Scientist: The target is 6-carboxy-5,6,7,8-tetrahydropterin synthase from Phycisphaerae: MDGPLSYTRNMFELEVSHRFSAAHAVTVGGVREELHGHDWRVTVTVRGPRLDEEDLLVDFHVVETSLKDVVAPFSGRTINGVPPFDRLHPTAERIAEHVATRLDPTIPEGCEIASVAVEEAPGCIARWLPAPK

The starting binder is a nanobody: EVQLQESGGGLVQAGGSLRLSCAASGSTFSLNTFGWYRQAPGKQREVVAVILADDIPAYVDSVKGRFTISRDNAKNTVYLQMNSLKPEDTAVYYCNVQSVRDPDYDEWGKGTLVTVSS

Backbone model:
């Protein structure tokens, strides 16, 4: 009922968000849209079953710094000019996938990225999820 | 790597035209993405137009049909032709380059002031 053993089967999650301003142009229905600026919000969820000796899943600052570094090439700029978006359409879905791919090597063993959410505008969110195991 | 110098700004009456130039120095000019951005007093810097490494331009809605971005690889220069200027176009205009080979690399010019009088 109480005590540490009742918690050993739980998963823990840590969520980190970062906002940046950037412009993009996408193609919809074969028609290239105009260049639009957005205030983007990227949220990464990391999960794992175990805490360390200081009762932490991971250090928030490490995840936050990694996330900032991944999106820094977009910040204040046009995403269409930044690889891989010189070849791919910079949709919210593809940006979420890019962030997940770039962050994955920075996540400690025993933890995983549970999701990456990219909000292009209020209420307009694309979410990357890992494949089911 | 690349150094940028803007020119062509000035004072112009509404409805007039200006051509901004951005001279780039360095290797591999044609492999980079260039953009024009502007910052009005008290506002955040905003994108105006970009030209990708394969010469595909894109514009924000507020300037489409009035502004044209182009590049001259022989002169290592990017241009912004601004027609039908409005007082709302008053800003410092900055040239920017983004490297296709190094996504963390960018450079900004020092800016050129455009003032559109009514």
């Amino acid at each position: 009922m109480d005590g540490p053993l009742s918690y050993t089967r739980n998963m823990f999650e840590l969520e980190v968000s970062h906002r940046f301003s950037a412009a993009h142009a996408v193609t919809v229905g074969g028609v290239r849209e105009e260049l639009h600026g957005h205030d983007w919000r990227v949220t990464v969820t990391v999960r794992g079953p175990r805490l360390d000796e200081e009762d932490l899943l991971v250090d928030f600052h490490v995840v936050e710094t990694s996330l900032k570094d991944v999106v820094a090439p977009f910040s204040g700029r046009t995403i269409n000019g930044v690889p891989p978006f010189d070849r791919l359409h910079p949709t919210a879905e593809r940006i979420a996938e890019h962030v997940a791919t770039r962050l994955d090597p920075t996540i400690p063993e025993g933890c995983e990225i549970a999701s990456v959410a990219v909000e292009e505008a209020p209420g307009c969110i694309a979410r990357w999820l890992p494949a089911p195991k | 790597e690349v150094q940028l110098q803007e020119s062509g700004g000035g004072l112009v009456q509404a409805g007039g035209s200006l051509r901004l130039s951005c001279a780039a120095s360095g290797s591999t000019f044609s492999l980079n993405t260039f953009g024009w951005y502007r910052q009005a007093p008290g506002k955040q810097r905003e994108v105006v137009a970009v030209i990708l490494a394969d010469d595909i331009p894109a514009y924000v809605d507020s300037v489409k049909g009035r502004f044209t971005i182009s590049r001259d690889n022989a002169k290592n220069t990017v241009y912004l032709q601004m027609n039908s200027l409005k007082p709302e176009d008053t800003a410092v205009y900055y040239c920017n380059v983004q490297s296709v080979r190094d996504p963390d690399y960018d450079e900004w010019g020092k800016g050129t002031l455009v003032t559109v009088s009514s």

Where do they meet?

Colleague: Around target loop residues E34, L35, R77 and T78, with A23 on a strand and P73, N80 and G81 in helices. The binder uses its framework and all three CDR loops, numbered sequentially here rather than by an antibody scheme. The complexes are computer models, and every outcome is a prediction drawn from them. Each trial is compared with the best design so far, the reference.

Scientist: Binder D106, in CDR3, lies against target R77 and forms a salt bridge with it. What does D106→L do to complex formation?

Colleague: It is predicted to be disfavoured, with no reliable pose for the variant. Leucine cannot pair with arginine's positive charge, which probably explains the loss.

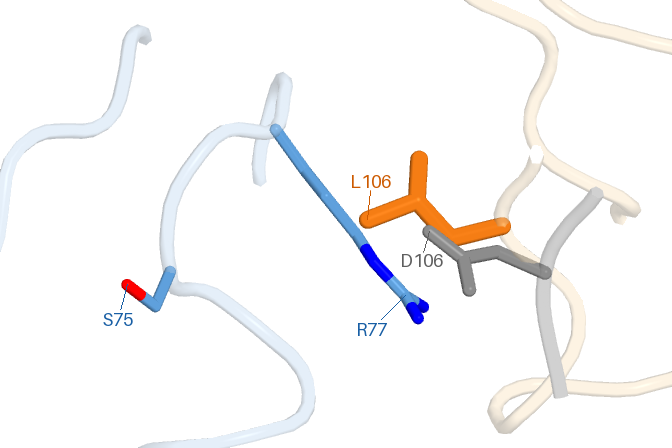
D106→L near target S75 and R77, with the old side chain gray, the new one orange and target residues blue. Dashes in these pictures mark polar contacts in a single prediction; only those that persist from model to model count as bonds in the text.

Scientist: Binder Q98, also in CDR3, rests on target R77. Would Q98→W mature affinity?

Colleague: No, predicted affinity erodes, and the binder's placement becomes uncertain. Tryptophan can stack on arginine, but its large ring may not fit here.

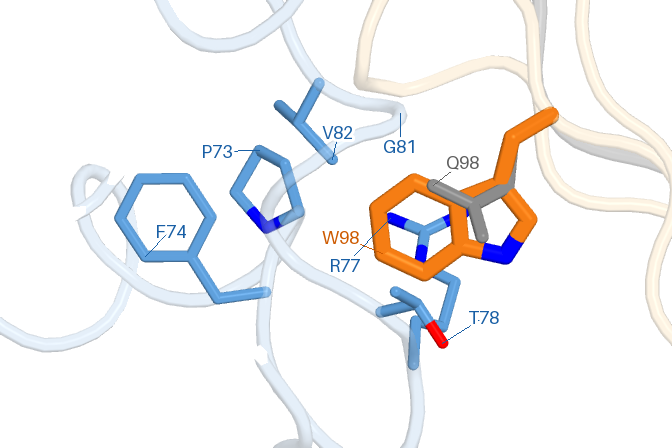
Q98→W laid onto the earlier pose, near target P73, R77, T78 and V82.

Scientist: Binder Y59, in CDR2, makes a backbone-to-backbone hydrogen bond with target L35. Is the binder worse after Y59→I?

Colleague: Yes, it is predicted to bind worse, without a dependable pose. Isoleucine has the same backbone groups, so that contact alone doesn't explain it.

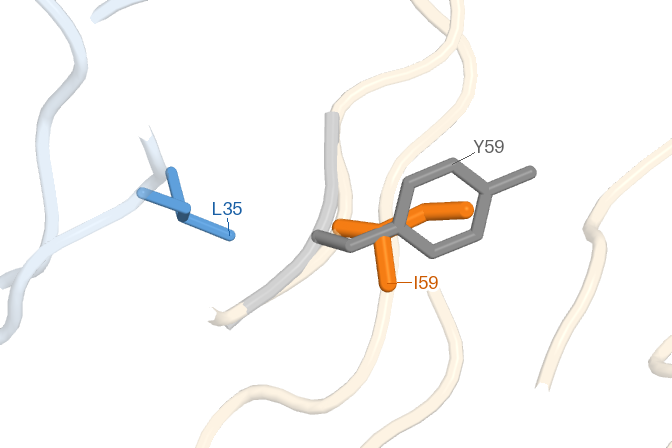
Y59→I laid onto the earlier pose, beside target L35.

Scientist: Binder I56, in CDR2, only grazes target R32. Is I56→E deleterious?

Colleague: No, it is predicted to be advantageous, and it enters the reference. Glutamate also just brushes R32, but a negative charge near that arginine plausibly suits the spot better than a hydrocarbon does.

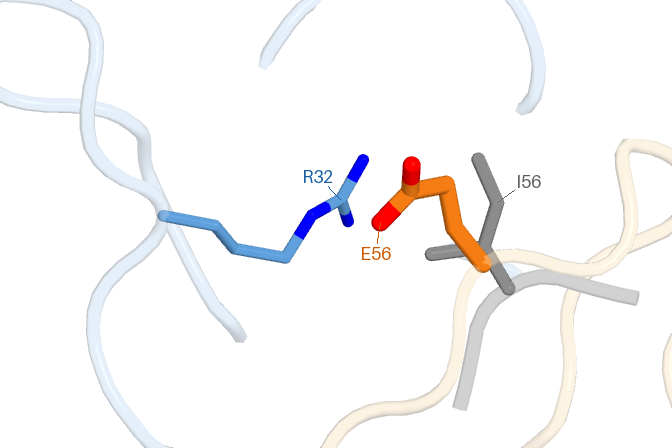
I56→E beside target R32.

Scientist: Binder T33, in CDR1, sits against target G81. True or false: T33→N changes binding very little.

Colleague: False; predicted binding deteriorates sharply, and no convincing pose emerges. Glycine lets a partner approach the backbone closely, and compact, branched threonine may fit there better than asparagine's longer, polar amide.

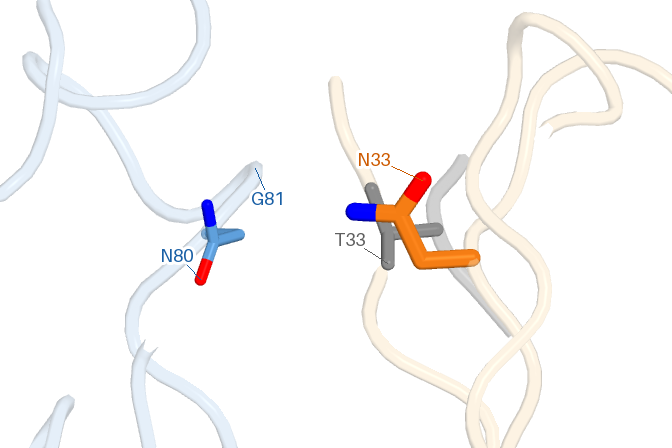
T33→N near target N80 and G81.

Scientist: Back to binder Y59 and its backbone bond to target L35. Would Y59→I strengthen the grip with E56 present?

Colleague: No, the modelled grip weakens again and the pose is unresolved. The cost appears with either residue at binder position 56.

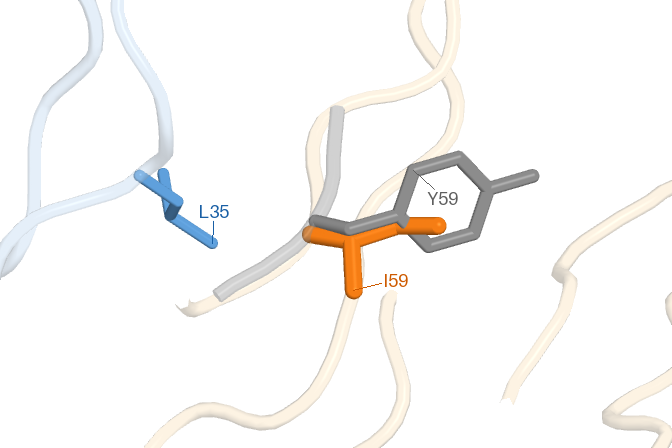
Y59→I beside target L35.

Scientist: Binder V50, in CDR2, nestles against target L35 and T78. What is the prediction for V50→L?

Colleague: Complex formation is predicted to be strongly disfavoured, with no trustworthy pose. Both residues are hydrophobic, so shape is the likely issue: leucine reaches farther and may crowd a space that valine already fills.

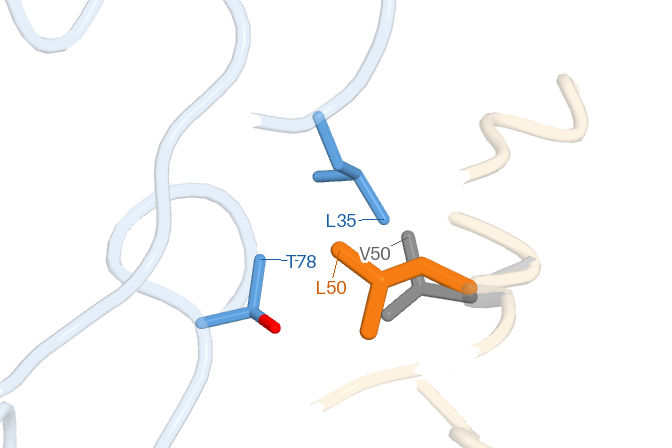
V50→L laid onto the earlier pose, near target L35 and T78.

Scientist: Binder D106 still pairs with target R77. Would D106→Q count as affinity maturation?

Colleague: No, predicted affinity falls steeply, and the model cannot place the binder with confidence. Glutamine can form hydrogen bonds but is neutral, which suggests that polarity alone cannot replace the salt bridge.

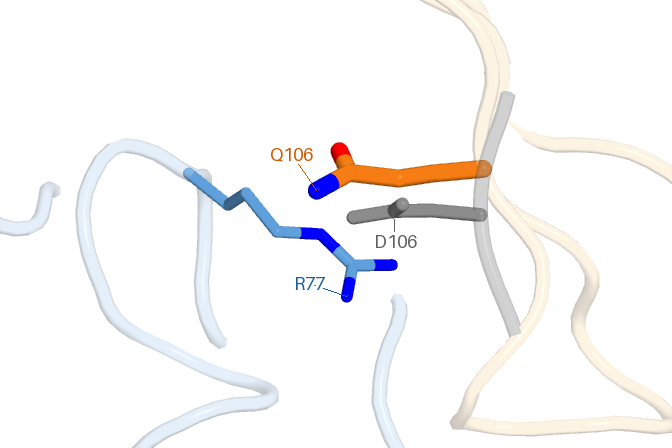
D106→Q beside target R77.

Scientist: Binder N96, at the base of CDR3, has only a glancing contact with target R77. Does N96→H make a worse binder?

Colleague: No, it is predicted to bind much better, and H96 joins the reference. Histidine hardly touches R77 either, but binder Q98 now lies against target V82, and binder P103 against target P83. The ring may act indirectly, settling CDR3 onto that hydrophobic patch.

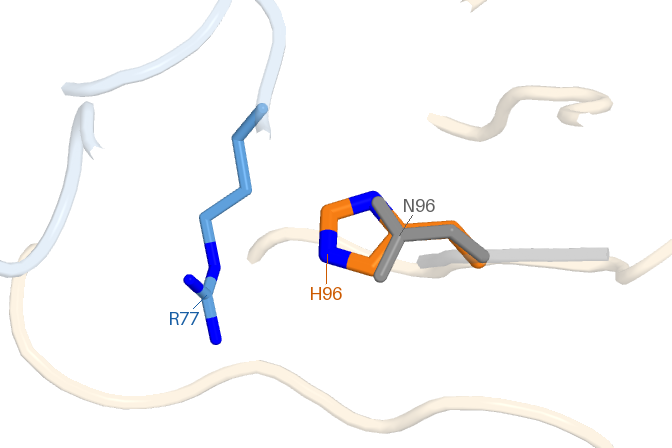
N96→H beside target R77.

Scientist: Binder L52, in CDR2, leans on target N80. Is L52→V harmful to binding?

Colleague: No, it is predicted to be neutral, so the reference keeps leucine. Valine touches target N80, G81 and D86, and binder D55 gains a salt bridge to target R32. A smaller aliphatic residue seems tolerated, though the added contacts bring no clear benefit.

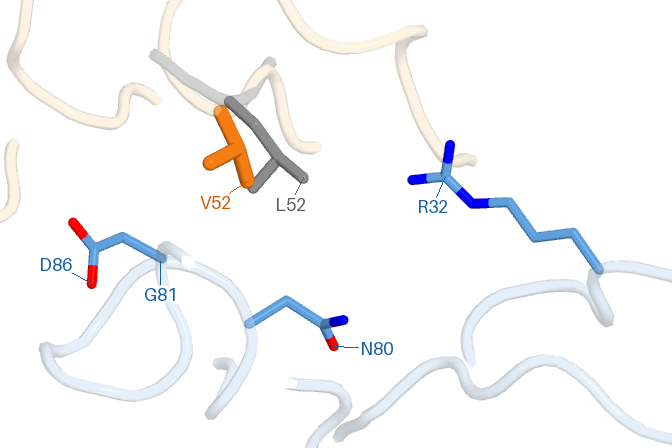
L52→V among target R32, N80, G81 and D86.

Scientist: True or false: D106→G, at the binder's salt bridge to target R77, makes little difference.

Colleague: False; computed binding deteriorates badly, leaving no credible pose. Glycine adds no bulk, so crowding is an unlikely cause. The missing charge fits, and extra loop flexibility may contribute.

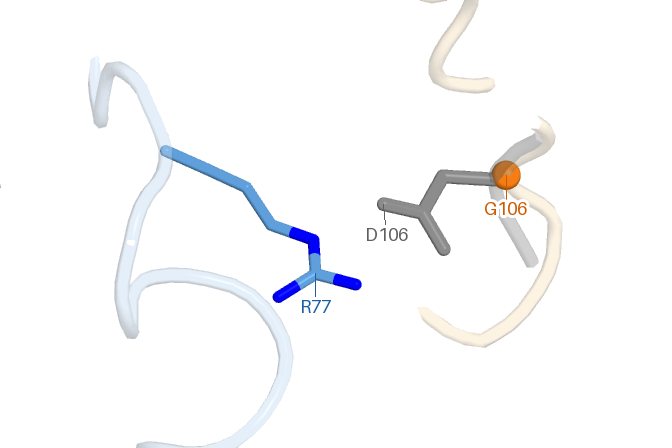
D106→G laid onto the earlier pose, beside target R77.

Scientist: Would L52→H, where the binder's leucine meets target N80, tighten the grip?

Colleague: No, the predicted grip is far weaker, and the docking is uncertain. With leucine and valine both accepted, I infer that a flat, polar ring suits this position poorly, despite the polar target residues nearby.

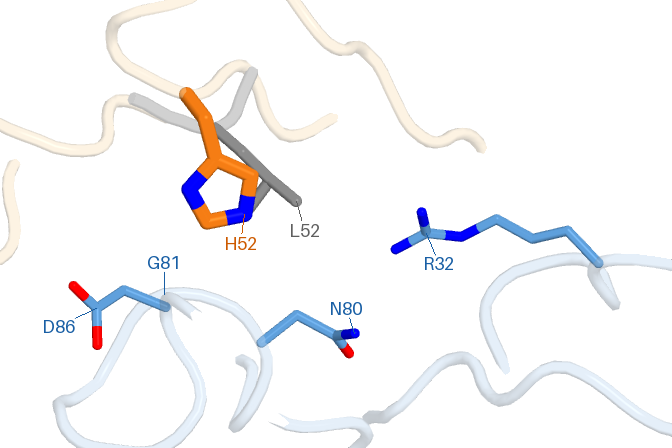
L52→H laid onto the earlier pose, near target R32, N80, G81 and D86.

Scientist: How does Y59→K affect complex formation, given the binder's backbone bond from there to target L35?

Colleague: It is predicted to be heavily disfavoured, with no settled pose. Since isoleucine and lysine both lose ground, tyrosine's ring may support the stretch of binder backbone that pairs with L35. The contacts don't establish that.

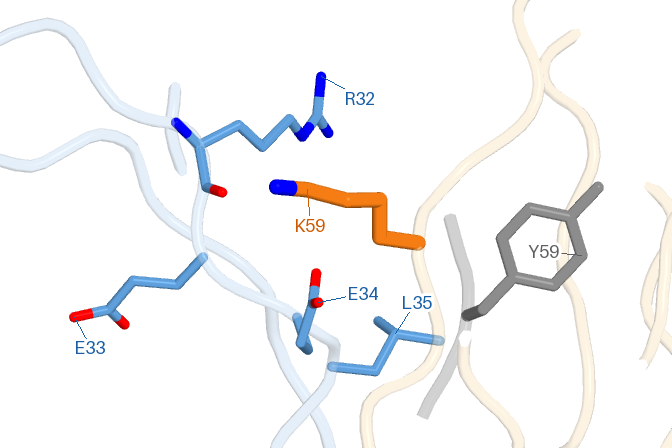
Y59→K laid onto the earlier pose, near target R32, E33, E34 and L35.

Scientist: Is D106→I, again at the binder's partner for target R77, an affinity-maturing mutation?

Colleague: No, expected affinity drops greatly, and no reliable pose appears. Leucine, glutamine, glycine and isoleucine vary in shape and polarity, but all lack the negative charge, making that the likeliest common cause.

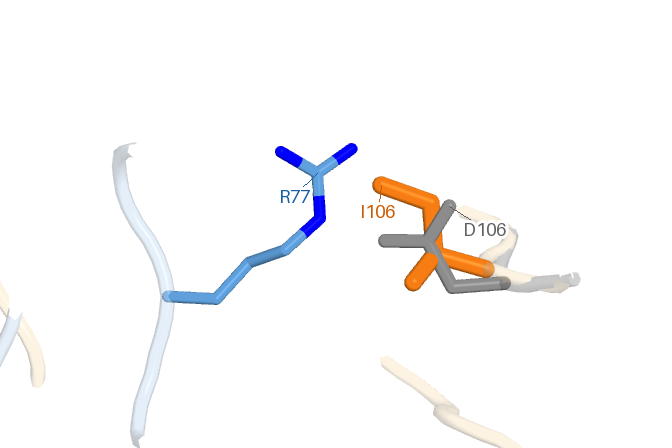
D106→I laid onto the earlier pose, beside target R77.

Scientist: Binder A58, in CDR2, touches target L35. Is the binder worse than the reference after A58→L?

Colleague: No, it is predicted to bind better, and the mutation is kept. Leucine holds the L35 contact and also reaches target R32 and N80. It probably fills space that alanine leaves open, burying more surface.

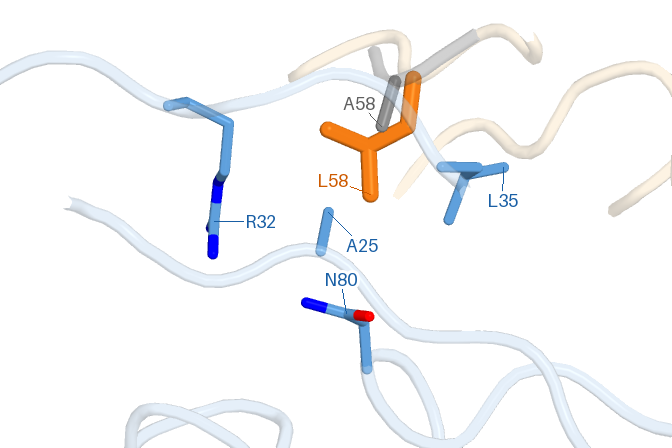
A58→L among target A25, R32, L35 and N80.

Scientist: In the reference, binder Q98 rests on target V82. Is Q98→E deleterious?

Colleague: Yes, severely so in the prediction, and the pose shifts. E98 lies against target R77 and hydrogen-bonds to the backbone of target T78. Binder S99 and D102 gain backbone hydrogen bonds to R77, and binder P103 meets target P73.

Meanwhile, binder T33 leaves target G81, and binder Y37 loses both its packing on R77 and its bond to the T78 backbone. The new charge may be drawn toward the arginine, at the expense of more valuable contacts.

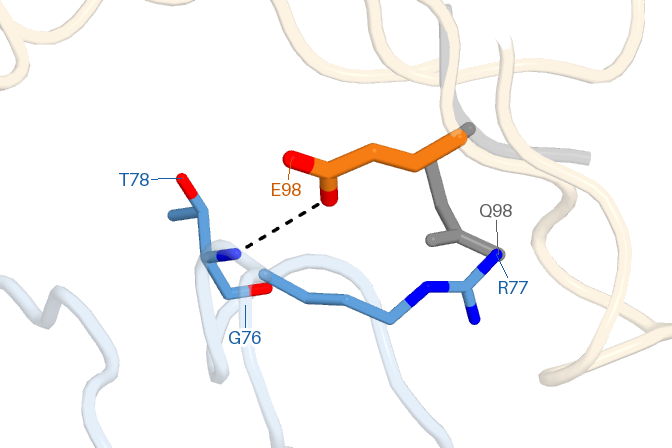
Q98→E near target G76, R77 and T78, with the old binder laid onto the new pose.

Scientist: Binder Y105, in CDR3, has no lasting contact with the target. True or false: Y105→L leaves binding much as it is.

Colleague: True, as predicted, and the reference keeps tyrosine. Leucine makes no consistent contact either, although binder P103 picks up target P73. The side chain at 105 probably contributes little to the interface.

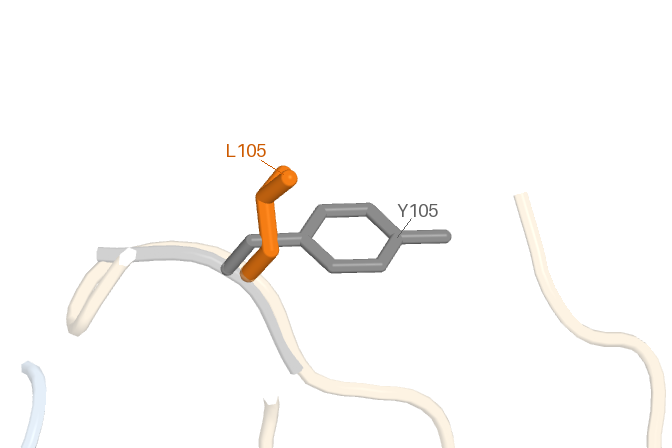
Y105→L, with no target residue close enough to be drawn.

Scientist: Which design comes out best overall?

Colleague: The one carrying I56→E/A58→L/N96→H, predicted to bind far better than the start, with a confidently modelled interface. In it, binder E56 forms a salt bridge with target R32.

Its sequence is: EVQLQESGGGLVQAGGSLRLSCAASGSTFSLNTFGWYRQAPGKQREVVAVILADDEPLYVDSVKGRFTISRDNAKNTVYLQMNSLKPEDTAVYYCHVQSVRDPDYDEWGKGTLVTVSS

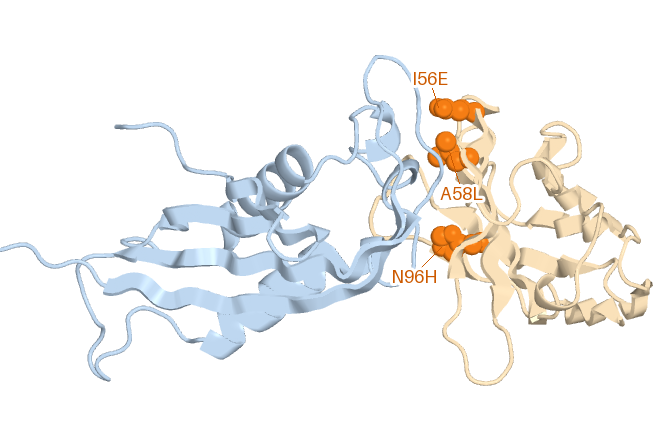
The whole final complex, with the target pale blue, the binder pale orange and side chains that differ from the start as orange spheres.

Scientist: So what does this target want from a binder?

Colleague: The predictions favor acidic partners for two target arginines: binder D106 for R77 and binder E56 for R32. They also favor hydrophobic cover for target L35 from binder V47, V50, L58 and V60, with leucine's reach at 58 but valine's compactness at 50. Tyrosine is preferred at binder position 59, where the backbone pairs with L35. Binder framework Y37, never varied, lies against target R77 and hydrogen-bonds to T78.

Around target N80 and G81, the models prefer threonine at binder position 33 and leucine or valine at 52. In CDR3 they favor histidine at 96, with Q98 and P103 resting on target V82 and P83.

They argue against removing the binder's charge at 106, lengthening the side chain at 33 or 50, putting histidine at 52, isoleucine or lysine at 59, and tryptophan or glutamate at 98. New contacts deserve caution when they come with a shifted pose and the loss of existing ones.